The surface covered by this antibody Fv was a largely hydrophobic patch of strands and loops, with one helix contributing, on an Actinomycetes FMN-dependent dehydrogenase (possibly a single domain of it).

Target sequence: MPSYRTVMTITTVVPGRRPEEVEHRARSVAHLEAWDIAIVSAQPRVTARFTASDEEEARAIHERILRAVTEVADVPRSRLAAVIGGRSRYLTPWASRDS

Starting design: VH: EVQLVQSGAEVKKPGSSVKVSCKASGGNFTIQSLSWVRQAPGQGLEWMGGIVSVFDYINYAQKFQGRVTITADESTSTAYMELSSLRSEDTAVYYCARLDFLDEGDISWGQGTLVTVSS VL: NFMLTQPHSVSESPGKTVTISCTRSSGNIRSYDVYWYQQRPGSAPTTVIYRNSNRPSGVPDRFSGSIDSSSNSASLTISGLKTEDEADYYCQSFDNSTTSWVFGGGTKLTVL

The predicted pose of the binder on its target:
């Protein structure tokens, strides 16, 4: 199955929560193959890797992950990427149907 | 607008320690990503280390490893840098610099704290 | 580890254009964001360019930043030079292998 990544900038965790809960919340709504934390240009980059049969399913999983994570953390930026030939290709966000 | 206000200037003896504070003010700001940078008289900018507070991710420049400690208190929006075993070559202006994820990664600078190490 | 190399000084007349280079010694300049800081004597640095080419609010549009992958460098360009632009300018980027900040050596801009 094709591999996808939800790439998030996470700035703060809701008071009273621990950073470990962010991964737990994401895993409670999606089967993740990996959860990676990196510092890129002085910013925290969190990557949740998963598989989906197509881009439509990947976008649905991405939205579930974001909804779950934002209940326990601030996520000012997020992107969905497909993994093609070992490289990330970022997908354009779904535009609002009313926009 | 975010402002970073640092603690006042200090005069220290060799072998002592200094702890400099940097408080984000002017709103509901978190520390997010904050670094400490120093500048000796007539010299360029030198990175000492930084913190990404959400994960308590702390990193130090190799030159300062073992002498510098960076901490943060999100309840007061204040970061701290402590430099131990001070030497005369540690005489410098110490700056905090904060990367604000909400402002597209712009960096704000504190006013600087002069630390003078003399016998 | 890498270095960012800047000219030690540049000078130009008021109203003219100056470009300050920032060359990365290894790794791709485009892989990590480049920042530019202005520092007037006795003052803290202030950000004039963030993430390669963006201007913070309040920075005049005569300041611009660019990246040139072929020379592995970043540039700060100041058009319509004013005497108030006389300052030290630093570029800065990031080292992924050590998760650290790397500053250029600084450039003294003189407006004659």
């Amino acid at each position: 199955m094709p591999s996808y990544r939800t790439v998030m900038t996470i700035t703060t965790v809701v008071p009273g929560r621990r950073p470990e809960e962010v991964e737990h919340r994401a895993r409670s709504v999606a089967h993740l193959e990996a959860w990676d934390i990196a510092i890129v240009s002085a910013q925290p980059r969190v990557t949740a890797r998963f598989t989906a049969s197509d881009e439509e399913e990947a976008r649905a999983i991405h939205e579930r992950i974001l909804r779950a994570v934002t209940e326990v953390a601030d996520v000012p930026r997020s992107r969905l990427a497909a993994v093609i030939g070992g490289r990330s290709r970022y997908l354009t966000p779904w535009a609002s149907r009313d926009s | 607008e975010v402002q970073l206000v640092q603690s006042g200037a200090e005069v220290k003896k060799p072998g002592s320690s200094v702890k400099v504070s940097c408080k984000a003010s002017g709103g509901n700001f978190t520390i997010q990503s904050l670094s400490w940078v120093r500048q000796a008289p007539g010299q360029g900018l030198e990175w000492m280390g930084g913190i990404v507070s959400v994960f308590d991710y702390i990193n130090y420049a190799q030159k300062f490893q073992g002498r510098v400690t960076i901490t943060a208190d999100e309840s007061t929006s204040t970061a701290y840098m402590e430099l131990s075993s001070l030497r005369s070559e540690d005489t410098a202006v110490y700056y905090c610099a904060r990367l604000d994820f909400l402002d597209e990664g712009d960096i704000s600078w504190g006013q600087g704290t002069l630390v003078t190490v003399s016998s | 580890n890498f270095m960012l190399t800047q000219p030690h000084s540049v000078s130009e007349s008021p109203g003219k254009t100056v470009t300050i280079s920032c060359t990365r010694s290894s790794g791709n300049i485009r892989s990590y964001d480049v920042y530019w800081y202005q520092q007037r004597p006795g003052s803290a640095p202030t950000t004039v360019i963030y993430r390669n080419s963006n201007r913070p609010s309040g920075v005049p549009d005569r300041f611009s930043g660019s990246i040139d992958s072929s020379s592995n460098s970043a540039s700060l360009t100041i058009s319509g030079l004013k005497t108030e632009d006389e300052a030290d300018y630093y570029c800065q980027s990031f080292d992924n292998s050590t998760t650290s900040w790397v500053f250029g050596g600084g450039t003294k801009l003189t407006v004659l």

Every structure and binding outcome here was computed, and none was measured in an experiment. H: and L: mark the binder's heavy and light chains, and residues without a prefix belong to the target. Numbering runs sequentially along each chain rather than following an antibody scheme.

Trial 1 put valine in place of H:Phe55 and aspartate in place of H:Tyr57, both in CDR-H2. The phenylalanine had nestled among Ile10, Pro19, Ile37, Pro44 and Val46, while the tyrosine lay against Ile39. The pair ranked worse than the start, and the variant could not be placed reliably. Shrinking one side chain and charging another probably suited this greasy patch poorly, though their effects were not separated.

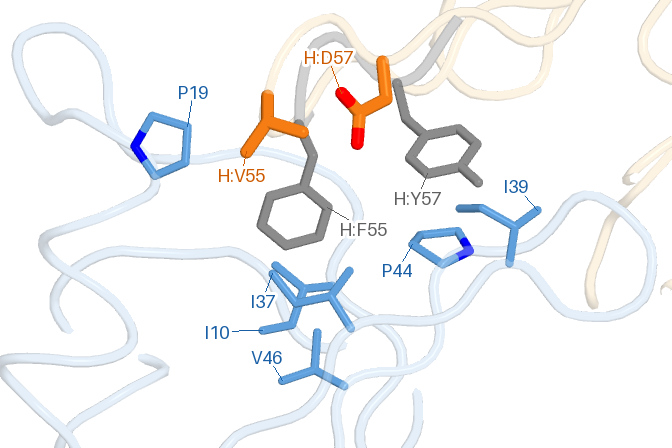
Valine and aspartate in place of H:Phe55 and H:Tyr57, overlaid on the earlier pose near Ile37 and Ile39, with old side chains gray, new ones orange and target residues blue. Dashes in these pictures mark polar contacts in a single prediction; the text counts only contacts that most of the models share.

Trial 2 changed only the residue resting on Ile39, with arginine in place of H:Tyr57. Predicted affinity was lower, and no dependable binding geometry emerged. A flexible, charged side chain may have covered the isoleucine less well than a flat ring.

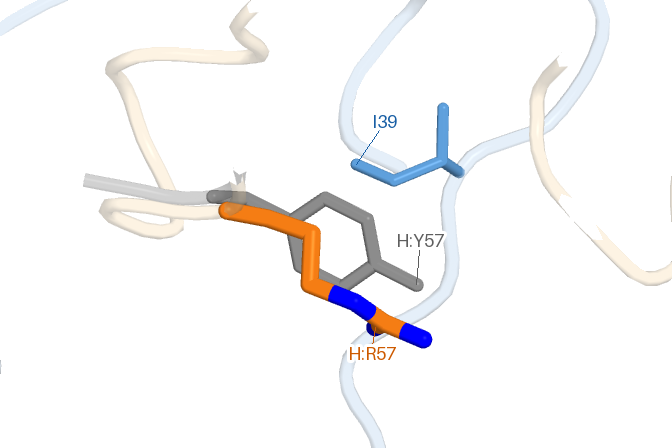
Arginine in place of H:Tyr57, overlaid on the earlier pose beside Ile39.

In trial 3, glutamine went in place of H:Val54, which had touched Ile10, Thr11, Thr12 and Pro44. The mutation was predicted to impair binding. Its new contacts were uncertain, but a longer, polar side chain plausibly fitted badly where a compact one had met the target loop.

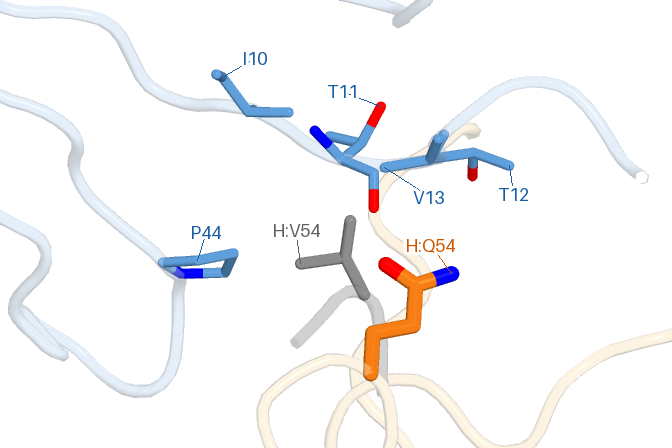
Glutamine in place of H:Val54, with Ile10 through Val13 and Pro44.

Trial 4 tested asparagine in place of H:Phe55, within the cluster around Ile37 and Val46. This variant ranked worse and had no trustworthy pose. A small amide would be expected to fill less of that space and to give up water without finding good hydrogen-bond partners.

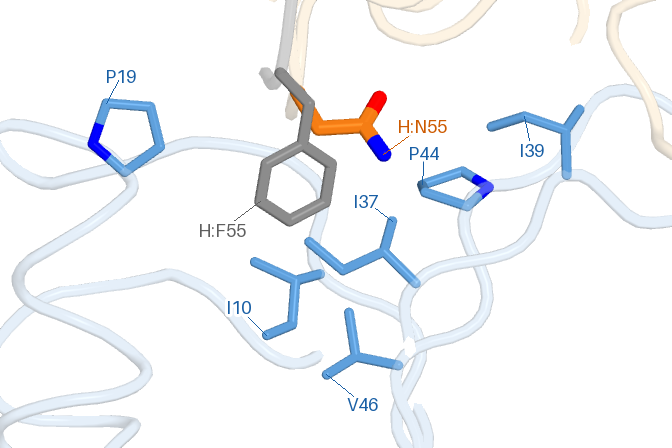
Asparagine in place of H:Phe55, overlaid on the earlier pose among Ile10, Pro19, Ile37 and Val46.

Trial 5 introduced arginine in place of H:Ser33, a CDR-H1 residue that had hydrogen-bonded to the backbone of Ala42. Predicted affinity fell, and the binder's placement became unclear. Serine must sit close to make such a bond, so there was probably little room for arginine.

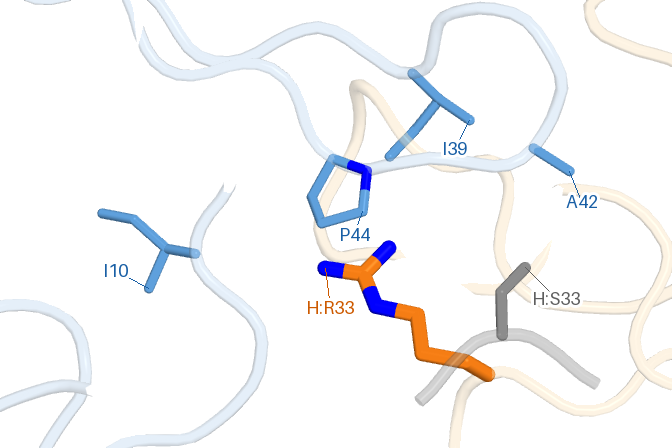
Arginine in place of H:Ser33, overlaid on the earlier pose near Ile39, Ala42 and Pro44.

Next door, trial 6 put proline in place of H:Gln32, which had only grazed Thr11. It ranked worse, with no reliable model of the complex. So faint a contact hardly explained the result; proline may instead have distorted the CDR-H1 backbone.

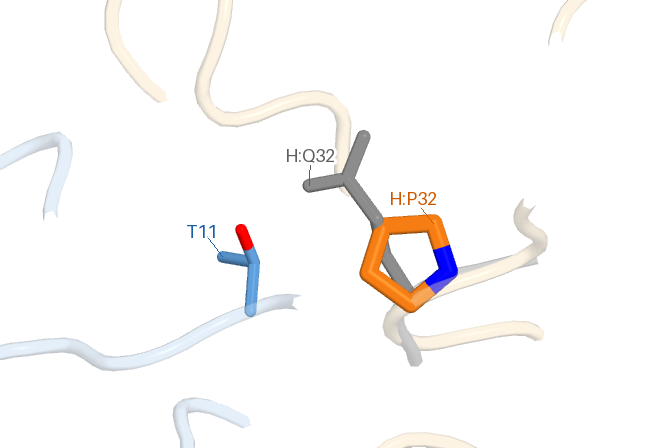
Proline in place of H:Gln32, beside Thr11.

Trial 7 combined proline in place of H:Phe55 with phenylalanine in place of H:Tyr57, altering the contacts with the hydrophobic cluster and Ile39. Together they were predicted to impair binding, and the pose was unresolved. Losing the ring at H:55 seemed the likelier cause, but the milder mutation at H:57 was never tested alone.

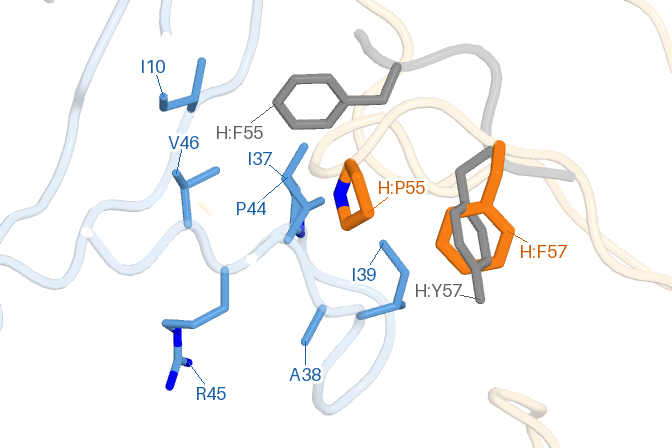
Proline and phenylalanine in place of H:Phe55 and H:Tyr57, overlaid on the earlier pose near Ile37, Ile39 and Val46.

Trial 8 placed leucine in CDR-H3, in place of H:Phe101. The ring had leaned on Thr9, Thr11, Gln43 and Pro44, while its backbone hydrogen-bonded to Arg77. Predicted affinity was far higher, and this became the best design so far. Leucine kept all those contacts except Thr9, so added contacts did not explain the gain. Perhaps the smaller, branched side chain fitted a space that had been tight for the ring.

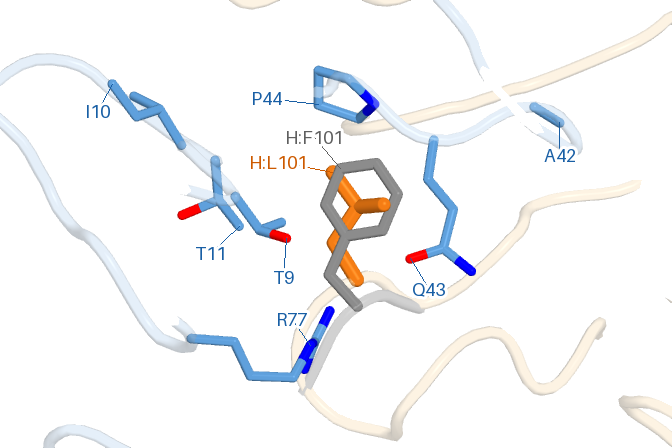
Leucine in place of H:Phe101, with Thr9, Thr11, Gln43, Pro44 and Arg77.

On that background, trial 9 added tyrosine in place of H:Thr30, which had touched Thr12, and asparagine in place of H:Leu102, which had rested on Pro76. The variant ranked better, and both mutations were carried forward. Tyrosine stayed against Thr12, while asparagine only brushed Thr11, Asp74, Pro76 and Arg77. Elsewhere, H:Gln32 settled against Thr11 and H:Glu104 against Arg77. The loops may have seated more closely, although neither mutation could be credited individually.

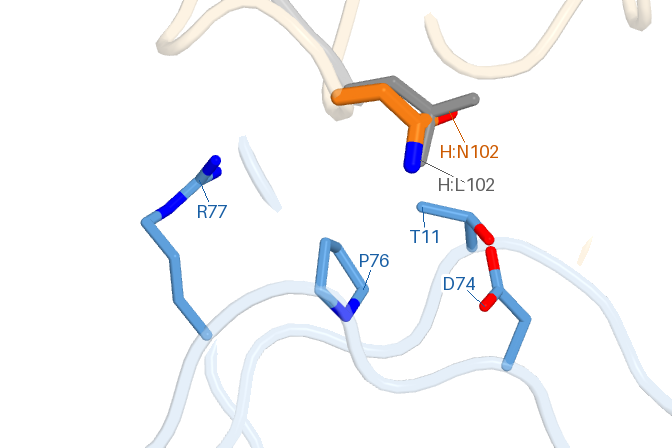
Asparagine in place of H:Leu102, near Thr11, Asp74, Pro76 and Arg77.

Trial 10 used threonine in place of both H:Gln32, now against Thr11, and H:Gly105, which had skimmed Gln43. It ranked far worse than the best design so far and gave no convincing pose. Threonine might have lacked glutamine's reach, or crowded a CDR-H3 position that needed glycine's flexibility.

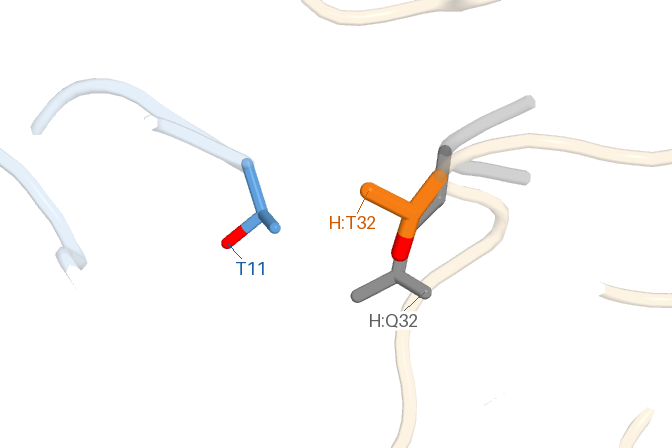
Threonine in place of H:Gln32, beside Thr11.

Trial 11 added just a hydroxyl, with tyrosine in place of H:Phe55 in the cluster that included Ile10. This was predicted to impair binding. The ring still met Pro19, Ile37, Pro44 and Val46 but lost Ile10, and H:Glu104 no longer lay against Arg77. Along with the earlier variants, this suggested a preference for a large and wholly nonpolar side chain.

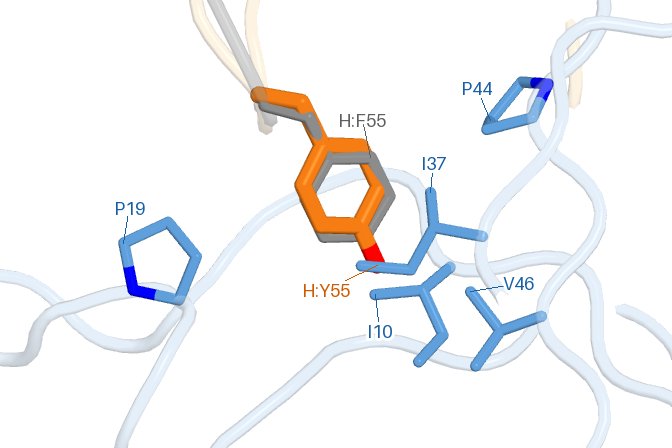
Tyrosine in place of H:Phe55, among Ile10, Pro19, Ile37, Pro44 and Val46.

Trial 12 reversed a charge, putting lysine in place of H:Glu104, the neighbor of Arg77. Predicted affinity was much lower. Lysine found no lasting partner on the target, while H:Gln32 lost its packing with Thr11 and H:Val54 with Ile10. Replacing attraction to the arginine with repulsion plausibly unsettled the surrounding interface.

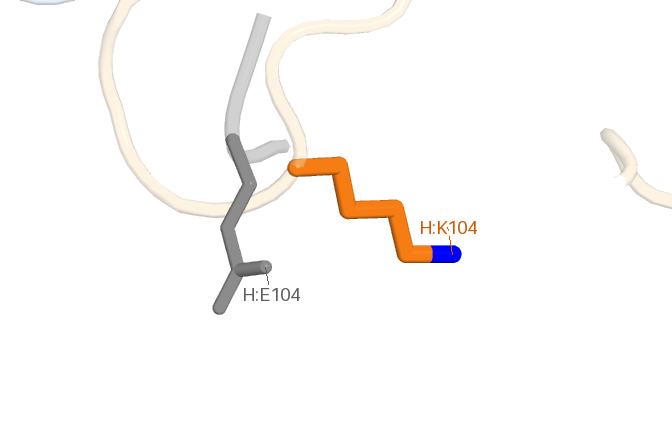
Lysine in place of H:Glu104, with the old binder overlaid on the new pose and no target residue near enough to draw.

Trial 13 put leucine in place of L:Tyr32 in CDR-L1, which by then made only glancing contact with Val40 and Ser41. The mutation was predicted to improve binding and was kept. Leucine itself had no consistent target contact. However, L:Asn96 now lay against Val40 and hydrogen-bonded to the Ser41 backbone, and L:Asp33 bonded to Ser41 through its side chain instead of its backbone. Removing the bulky ring may have let these neighbors engage the loop better.

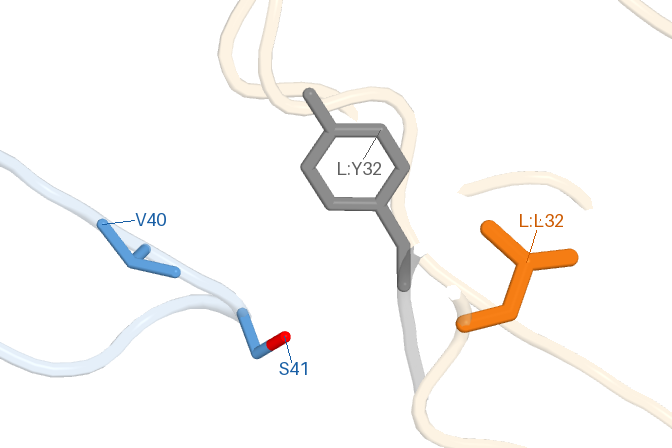
Leucine in place of L:Tyr32, near Val40 and Ser41.

In trial 14, arginine stood in place of L:Phe94, a CDR-L3 residue that had covered Ser41 and Ala42. The design ranked far worse and could not be positioned with confidence. Those small residues probably needed a flat surface to rest on, and burying a charge there would have been costly.

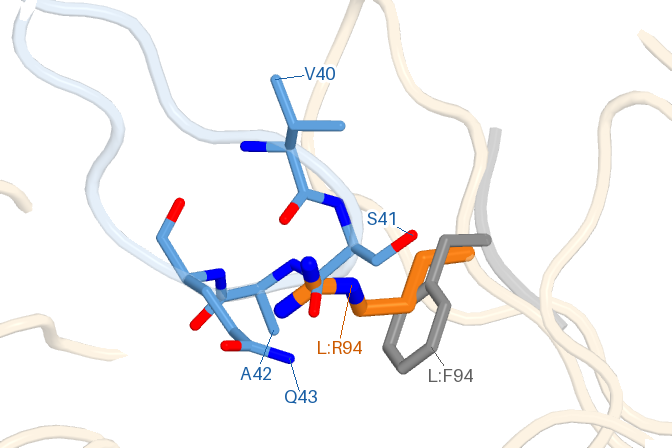
Arginine in place of L:Phe94, overlaid on the earlier pose beside Val40 through Gln43.

Trial 15 paired tyrosine in place of H:Phe55, in the hydrophobic cluster, with phenylalanine in place of H:Leu99, then against Ala42. Predicted affinity dropped sharply. Tyrosine lost Ile10 and Pro44, while the new phenylalanine reached both Ala42 and Gln43. Extra bulk at H:99 may have compounded the tyrosine's poor fit, but that mutation was not isolated.

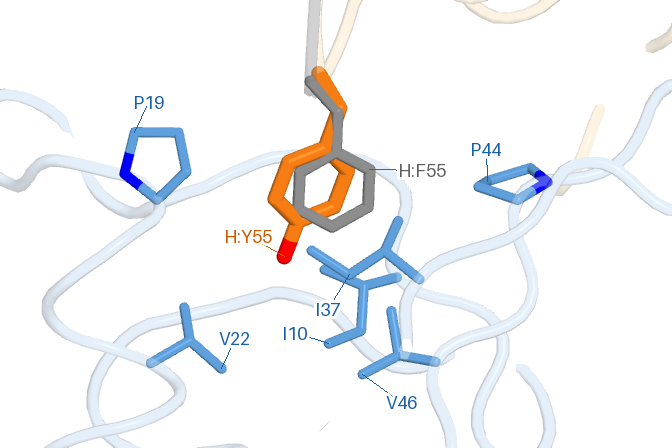
Tyrosine in place of H:Phe55, with Ile10, Pro19, Val22, Ile37, Pro44 and Val46.

Trial 16 tested lysine in place of L:Trp101, which at this stage touched Ala42 only lightly. It ranked worse. Lysine made the same faint contact, H:Leu99 gained Gln43 and H:Asn102 hydrogen-bonded to target Arg97, but L:Asn96 lost its hold on Val40 and Ser41. The tryptophan may have mattered mainly by supporting the shape of CDR-L3.

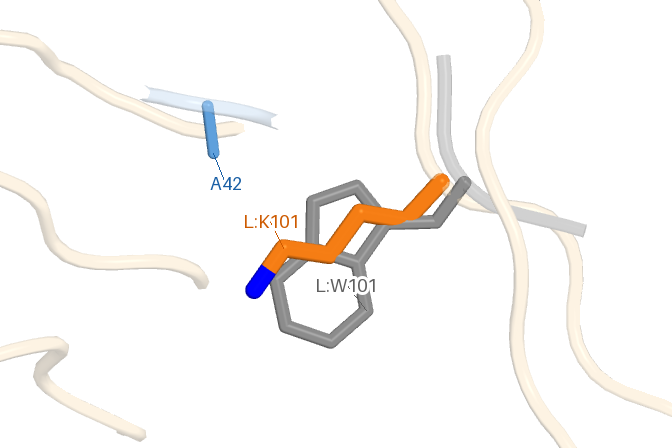
Lysine in place of L:Trp101, beside Ala42.

Trial 17 brought glutamine in place of H:Val52, which had sat against Ile39 and Pro44, and glutamate in place of L:Asp33, which had both pressed against Ser41 and hydrogen-bonded to it. The combination was predicted to impair binding. Glutamine kept Ile39 but traded Pro44 for Ala42, bonding to its backbone, while glutamate kept only the hydrogen bond. H:Tyr57 also reached Ile37, and H:Asn102 bonded to target Arg97. The new contacts apparently did not repay the lost packing, though either mutation could have been responsible.

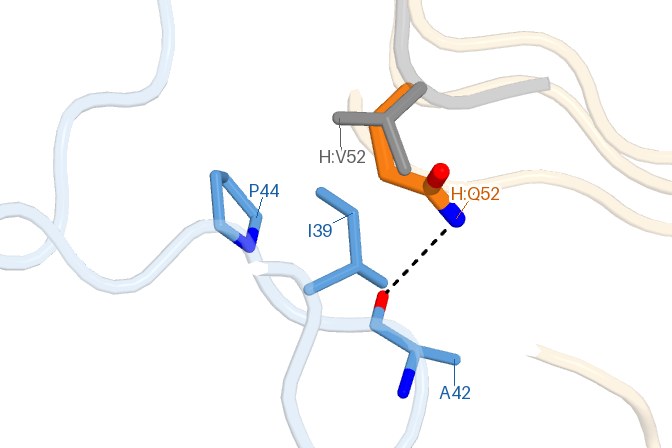
Glutamine in place of H:Val52, with Ile39, Ala42 and Pro44.

The best design overall came from trial 13. It carried tyrosine in place of H:Thr30, leucine in place of H:Phe101, asparagine in place of H:Leu102 and leucine in place of L:Tyr32. It ranked far better than the start, with a confidently predicted interface.

Final design: VH: EVQLVQSGAEVKKPGSSVKVSCKASGGNFYIQSLSWVRQAPGQGLEWMGGIVSVFDYINYAQKFQGRVTITADESTSTAYMELSSLRSEDTAVYYCARLDLNDEGDISWGQGTLVTVSS VL: NFMLTQPHSVSESPGKTVTISCTRSSGNIRSLDVYWYQQRPGSAPTTVIYRNSNRPSGVPDRFSGSIDSSSNSASLTISGLKTEDEADYYCQSFDNSTTSWVFGGGTKLTVL

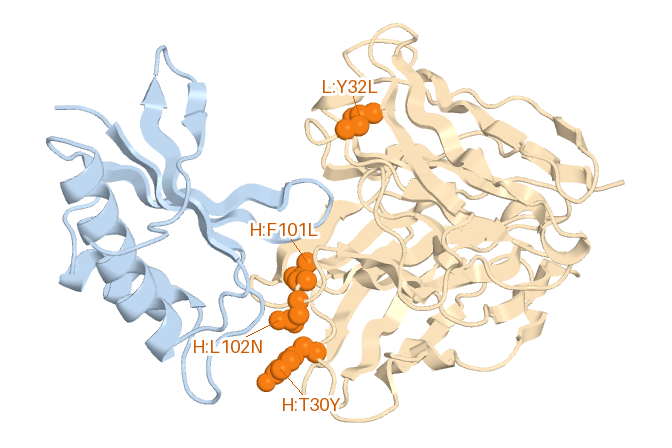
The whole final complex, with the target pale blue, the binder pale orange and side chains that differ from the start as orange spheres.

For this target, the predictions favored a hydrophobic CDR-H2: phenylalanine at H:55 in the cluster around Ile37 and Val46, compact valines at H:52 and H:54, and tyrosine at H:57 over Ile39. In CDR-H3 they preferred leucine to phenylalanine at H:101, against Thr11, Gln43 and Pro44, and an acidic H:104 beside Arg77. Around the loop at Ser41 and Ala42, they favored a small H:Ser33, aromatic L:Phe94 and L:Trp101, hydrogen bonds from L:Asp33 and L:Asn96, and leucine over tyrosine at L:32. They disfavored polar groups in the hydrophobic patch, even one extra hydroxyl at H:55, as well as proline at H:32 and positive charge at H:33, H:57, H:104, L:94 or L:101.